Designing a minibinder against a bacterial SET domain methyltransferase

The target is a bacterial SET domain-containing protein-lysine N-methyltransferase. Its binding site spans helix, strand and loop, mixing tyrosines, methionines and leucines with asparagines and many aspartates.

Target sequence: MSVKQDWKSPKVDIHASPVEGKGLFANSDINRGEKIVVWGGNYTDTVGAELMRKNGMLVMQWDDDLYSYEDRADDDGYFINHSCDPNIWMSDAYTLITSRDIKSGEELTVDYALFEADENYISKWECKCGSPLCRGRVTGIDWKKSDLQNRYKEHFSPLLNKRIQKLNNGV

Starting binder, a helical design of 64 residues: QSYFESTPEGRRASREAVAEFEAIQKRLEKRHPEIYSDPEEAARLKARKFRVFMRVFEREAARQ

In silico complex, binder last:
Amino acid sequence: MSVKQDWKSPKVDIHASPVEGKGLFANSDINRGEKIVVWGGNYTDTVGAELMRKNGMLVMQWDDDLYSYEDRADDDGYFINHSCDPNIWMSDAYTLITSRDIKSGEELTVDYALFEADENYISKWECKCGSPLCRGRVTGIDWKKSDLQNRYKEHFSPLLNKRIQKLNNGV
Amino acid sequence: QSYFESTPEGRRASREAVAEFEAIQKRLEKRHPEIYSDPEEAARLKARKFRVFMRVFEREAARQ
């Protein structure tokens, strides 16, 4: 597996939404556990991340001493929409896999809480996924919610999986 | 007409930026070796990261 490439499964396509924006859609049936996307982001360590943050880059942390940085929050690499009832989740710091079987035509969505680690973060947009599981907004403290921890188990980013382990072990 | 090319101070800052980028790559490869596990892609990905890094470092150095 190469996590340094922008790779996308041939079973998915990016489509403009008839409503707004773009989304990622299945063009065939996909089994649970199949790889969908592997990020080839601009990665750096803690020292590099401080420099990028100071210079206005969007910086996200994925693991100990592992950060990504981007010029814009909404570049072409962010074509996967948020859902509070998603059908993909993380298998490592770079890889999204299906969390269930997917039928052709379904939109592939991820819960941004799986990797949002900035505890001051609250989304400026409100989620309209329509699920009874909907939380309204995404925050950087959603990973602390026990129902999400149980539902997503070890499929958060490596950083957040470690935070959850520490939180639960400190009891 | 970049700051890195136009003055002795800028050229020194350029060498410092290259050294800093290389140090970051060495630390990252040690802690997360999987990032560059595909050698055919490693050079392309590093070149992309290098260009972004040098632009950011140049802006920071010029601001002084």
């Amino acid at each position: 597996m190469s996590v340094k490439q922008d790779w996308k499964s041939p079973k998915v396509d990016i489509h403009a939404s008839p409503v707004e924006g773009k989304g990622l859609f299945a063009n065939s049936d996909i089994n649970r556990g199949e790889k969908i996307v592997v990020w080839g982001g601009n990665y750096t360590d803690t020292v590099g991340a401080e420099l990028m943050r100071k210079n206005g880059m969007l910086v996200m942390q994925w693991d100990d001493d592992l950060y990504s940085y981007e010029d814009r929050a909404d570049d072409d690499g962010y074509f996967i929409n948020h859902s509070c009832d998603p059908n993909i989740w993380m298998s490592d710091a770079y890889t999204l896999i299906t969390s269930r079987d997917i039928k052709s035509g379904e939109e592939l969505t991820v819960d941004y809480a799986l990797f949002e680690a900035d505890e001051n973060y609250i989304s400026k947009w409100e989620c309209k996924c329509g699920s009874p599981l909907c939380r309204g907004r995404v925050t950087g403290i959603d990973w602390k919610k026990s129902d999400l921890q149980n539902r997503y188990k070890e499929h958060f980013s490596p950083l957040l999986n470690k935070r959850i382990q520490k939180l639960n072990n400190g009891v | 007409q970049s700051y890195f090319e136009s003055t002795p101070e800028g050229r020194r800052a350029s060498r410092e930026a290259v050294a800093e980028f290389e140090a970051i790559q060495k630390r990252l490869e040690k802690r997360h070796p999987e990032i560059y596990s595909d050698p055919e892609e490693a050079a392309r990905l590093k070149a992309r990261k290098f260009r972004v890094f040098m632009r950011v470092f140049e802006r920071e150095a010029a601001r002084q």

All structures and binding changes described here are computed predictions, not laboratory observations. Each step makes one swap in the binder and is compared with the running best.

1. What comes of F57M, where the binder's Phe57 in helix 3 only grazes the target's Leu51? The variant outperforms the start by a wide margin in silico and becomes the running best. Met57 packs against Leu51, probably because a flexible chain settles onto it more easily than a rigid ring. Elsewhere, the binder's Arg59 gains a salt bridge to the target's Asp71.

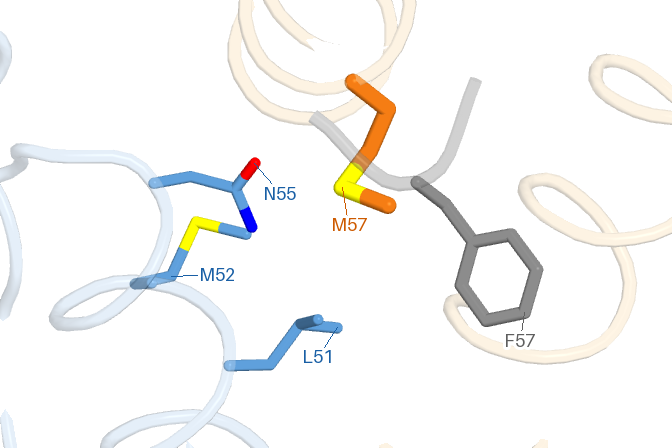
F57M is shown with the old side chain in gray, the new one in orange and the target's Leu51, Met52 and Asn55 in blue. Dashes in these pictures mark polar contacts in a single prediction; the text follows the consensus of the predictions, so the two can differ.

2. How does I35L fare in helix 2, where Ile35 rests on the target's Tyr43 and Tyr94? Predicted binding is about the same, so the swap is dropped. Leucine touches both rings too, suggesting that either branching pattern fits.

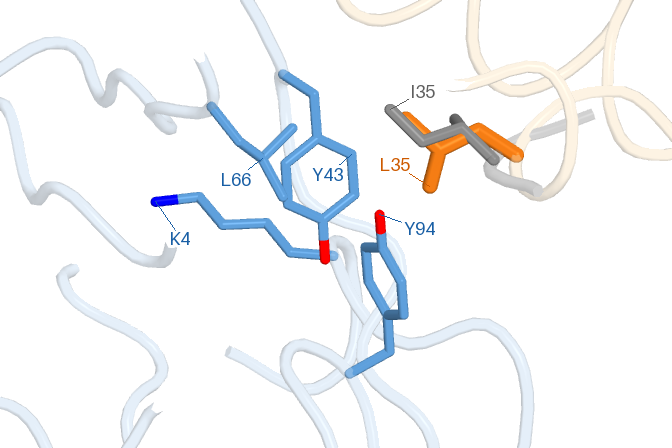
I35L is shown with the target's Lys4, Tyr43, Leu66 and Tyr94.

3. What does R27H do in helix 1, where Arg27 forms a salt bridge with the target's Asp45? It underperforms severely in silico, and Arg27 stays. The variant cannot be placed reliably on the target, so there are no contacts to explain the drop.

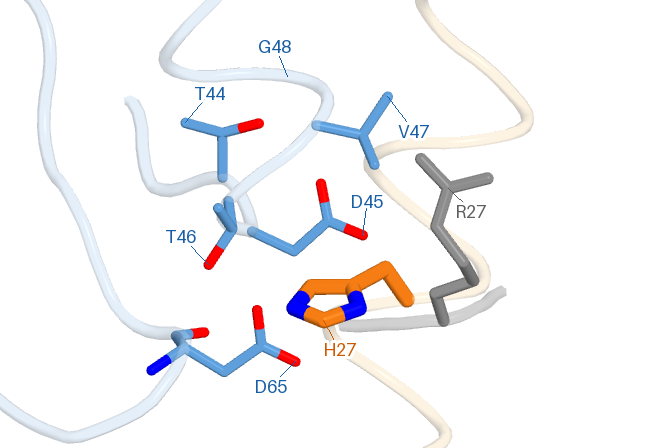
R27H is overlaid on the earlier design's pose, near the target's Thr44, Asp45, Val47 and Asp65.

4. And I24M, where Ile24 of helix 1 lies against the target's Thr44 and Gly48? This swap underperforms in silico and is set aside. Met24 reaches only Thr44, and the binder's Lys49 loses its hydrogen bond to the target's Tyr43 backbone. A compact, branched side chain may fit this surface better.

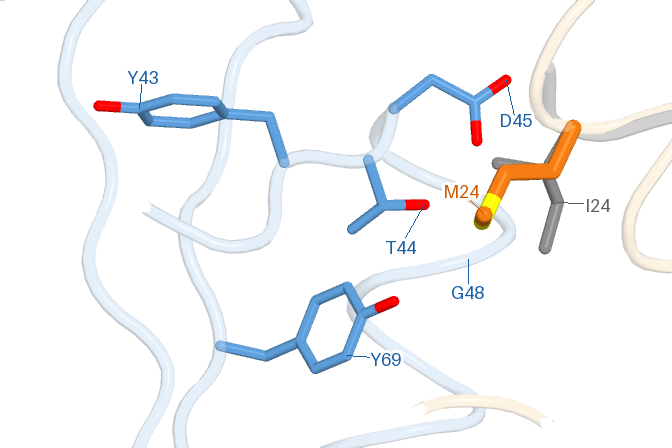
I24M appears beside the target's Tyr43, Thr44 and Gly48.

5. What happens with E60V, given that Glu60 in helix 3 leans on the target's Asn55? The prediction hardly moves, and Glu60 remains. Valine touches the same asparagine, so this contact seems to need no charge.

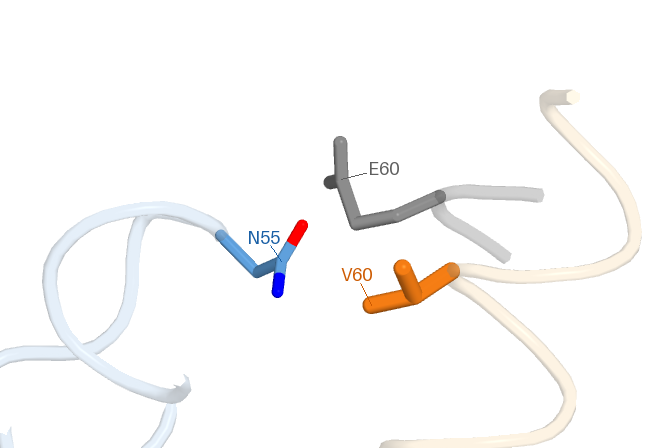
E60V is drawn next to the target's Asn55.

6. How about K49Q in helix 3, where Lys49 touches the target's Asn42 and hydrogen-bonds to its Tyr43 backbone? In silico it outperforms the running best, and it is carried forward. Gln49 keeps both contacts and adds packing against Tyr43, while the binder's Arg48 gains a hydrogen bond to Asn42. An uncharged chain may lie more comfortably here.

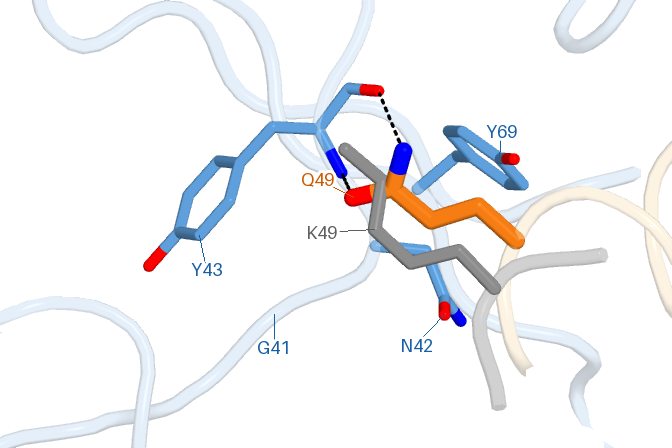
K49Q is shown among the target's Gly41, Asn42, Tyr43 and Tyr69.

7. What follows from H32Y, where the loop residue His32 touches the target's Asp63 and Leu66 and hydrogen-bonds to its Asp64 backbone? The two designs are about level in silico, so His32 stays. Tyrosine keeps that packing and hydrogen-bonds instead to the target's Asp63 and Asp65 backbone, apparently an even trade.

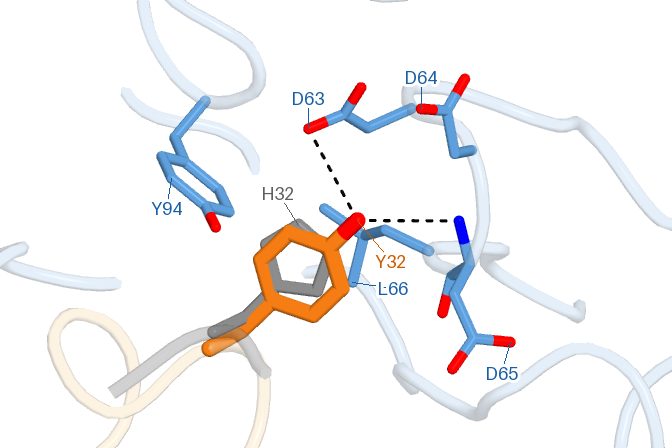
H32Y appears with the target's Asp63, Asp64, Asp65 and Leu66.

8. What is the effect of V56G, when Val56 in helix 3 packs against the target's Met52, Asn55 and Met57? Glycine outperforms valine in silico and joins the running best. The Gly56 backbone hydrogen-bonds to Asn55, while the binder's Val52 reaches the target's Met57 and the binder's Phe53 reaches the target's Tyr69. Glycine usually costs a helix stability, but removing the side chain may let this one sit closer.

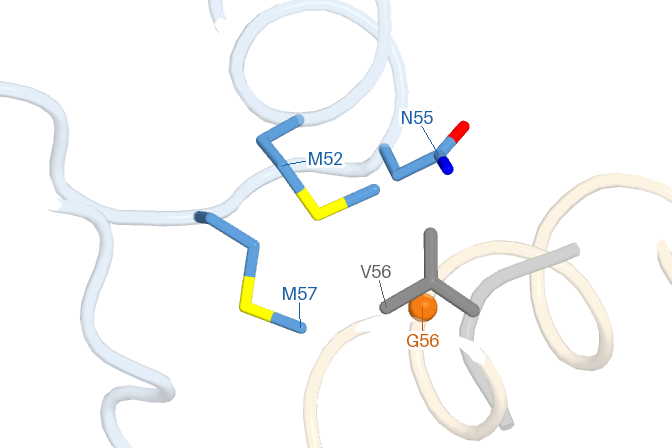
V56G is shown facing the target's Met52, Asn55 and Met57.

9. How does H32Y do on this background, with His32 still against the target's Asp63, Asp64 and Leu66? The computed result is roughly a tie, and the swap is left out. Tyr32 hydrogen-bonds to Asp63 and also touches the target's Asp65, but has no backbone hydrogen bond. Either ring appears to serve.

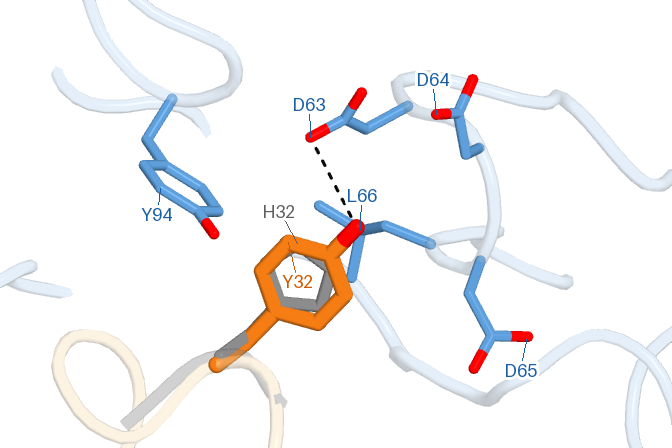
H32Y is drawn beside the target's Asp63, Asp64, Asp65 and Leu66.

10. What about E41Q, where Glu41 early in helix 3 touches the target's Lys4? Modelled binding is essentially unchanged, and Glu41 is retained. Gln41 makes no lasting contact with the target, which suggests that the contact with Lys4 contributes little.

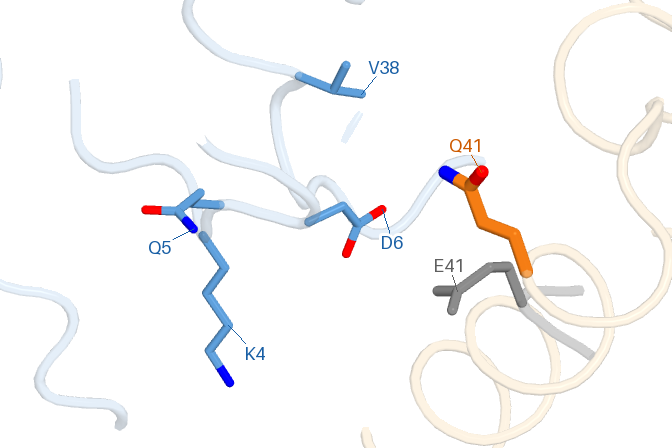
E41Q appears near the target's Lys4, Gln5 and Asp6.

11. Where does Q49M lead, given that Gln49 packs against the target's Asn42 and Tyr43 and hydrogen-bonds to the latter's backbone? It roughly matches the running best in silico and is not adopted. Methionine keeps the packing without that hydrogen bond, so the bond looks dispensable.

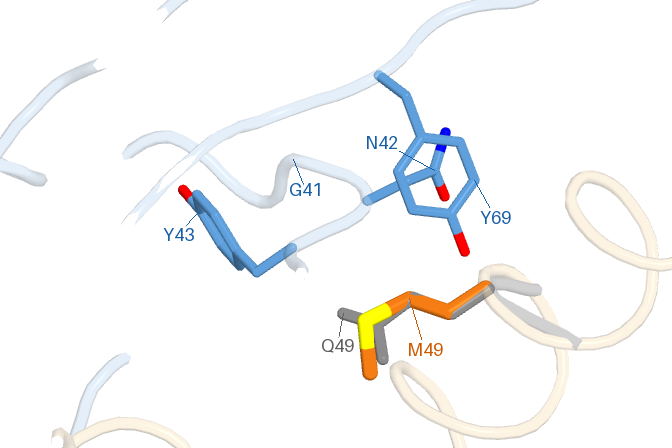
Q49M is shown with the target's Asn42, Tyr43 and Tyr69.

12. How does R27N turn out, with Arg27 now pairing with the target's Asp45 and touching its Val47? The prediction holds steady, leaving Arg27 in place. Asn27 hydrogen-bonds to the target's Asp45 and Asp65, which may make up for the salt bridge.

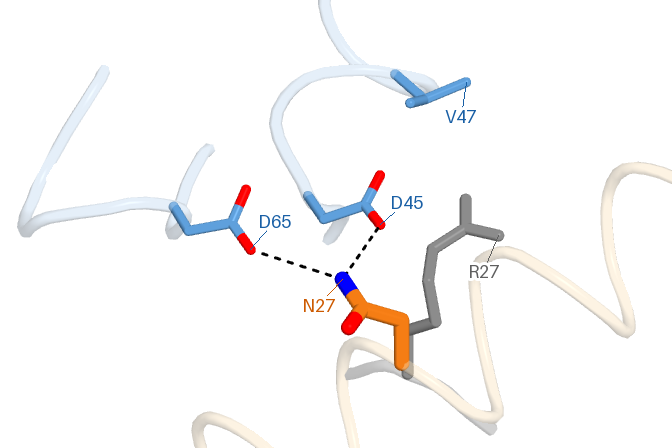
R27N is drawn among the target's Asp45, Val47 and Asp65.

13. What does Q49I bring, replacing the glutamine that lies on the target's Asn42 and Tyr43? It performs about equally in silico, and Gln49 stays. Isoleucine packs against both but loses the hydrogen bonds to the target's Tyr43 and Tyr69. Since glutamine, methionine and isoleucine fare alike, uncharged packing is probably what matters.

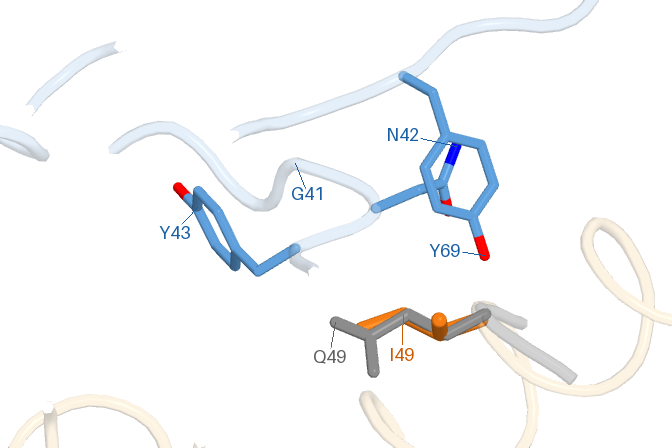
Q49I appears beside the target's Asn42, Tyr43 and Tyr69.

14. What if E60R reverses the charge of Glu60, which rests on the target's Asn55? Predicted binding barely changes, and the swap is passed over. Arg60 touches the target's Lys54 and Asn55 and hydrogen-bonds to the Lys54 backbone. The binder's Gly56 loses its bond to Asn55, possibly offsetting that gain.

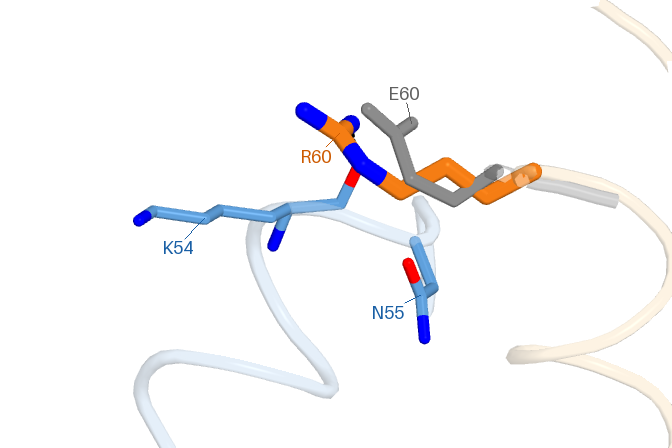
E60R is shown next to the target's Lys54 and Asn55.

15. And E60D, which shortens that same glutamate beside the target's Asn55? It comes out about even in silico, so Glu60 remains. Asp60 keeps the contact and adds a salt bridge to the target's Lys54, perhaps too exposed to water to count for much.

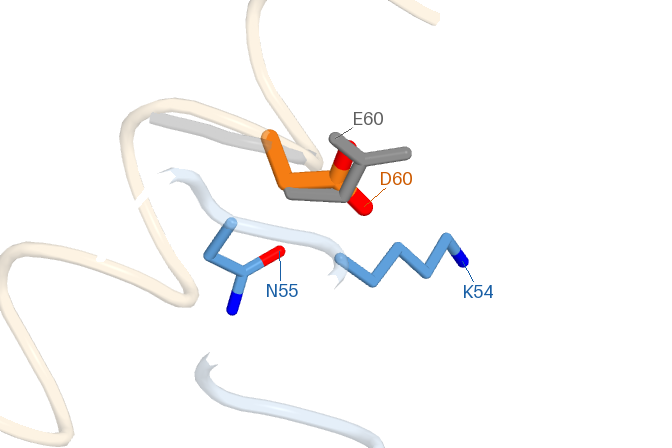
E60D is drawn with the target's Lys54 and Asn55.

16. How does R27H fare on the present running best, where Arg27 meets the target's Asp45 and Val47? This time it is about level in silico, and Arg27 is kept. His27 packs against Asp45 and hydrogen-bonds to it. K49Q+V56G, added since step 3, may make the interface more tolerant, though the contacts do not establish why.

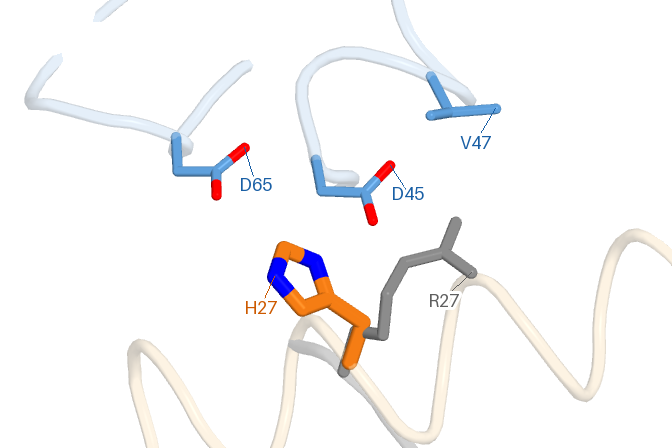
R27H appears with the target's Asp45, Val47 and Asp65.

The best design overall carries F57M+K49Q+V56G. It far outperforms the start in silico, and its interface is predicted with confidence.

Final sequence: QSYFESTPEGRRASREAVAEFEAIQKRLEKRHPEIYSDPEEAARLKARQFRVFMRGMEREAARQ

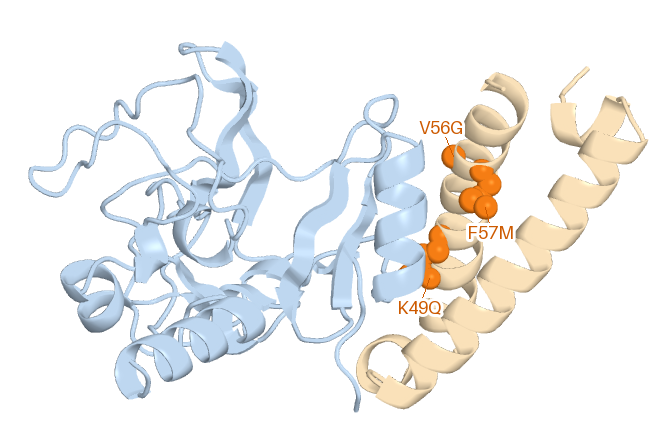
The final complex shows the target in pale blue and the binder in pale orange, with orange spheres for the side chains changed by F57M+K49Q+V56G.

What does this target want from a binder? The predictions favor hydrophobic side chains at binder positions 52, 53 and 57, covering the target's Leu51, Met52, Met57 and Tyr69, with methionine preferred to phenylalanine at binder position 57. They also favor glycine over valine at 56, and an uncharged residue at 49 that packs against the target's Asn42 and Tyr43.

The binder's Ile24, Leu28 and Ile35 supply further modelled packing around the target's Tyr43, Thr44 and Tyr94, while its Arg31, Arg48, Arg55 and Arg59 pair with target aspartates, although no swap tests those arginines. Binder position 35 accepts isoleucine or leucine, 32 accepts histidine or tyrosine, and charge at 41 or 60 makes little predicted difference.

At binder position 27, the predictions are consistent with a polar side chain that reaches the target's Asp45, and arginine holds up on both backgrounds. They argue against methionine at 24, lysine at 49, and assuming that histidine at 27 will be tolerated in every design.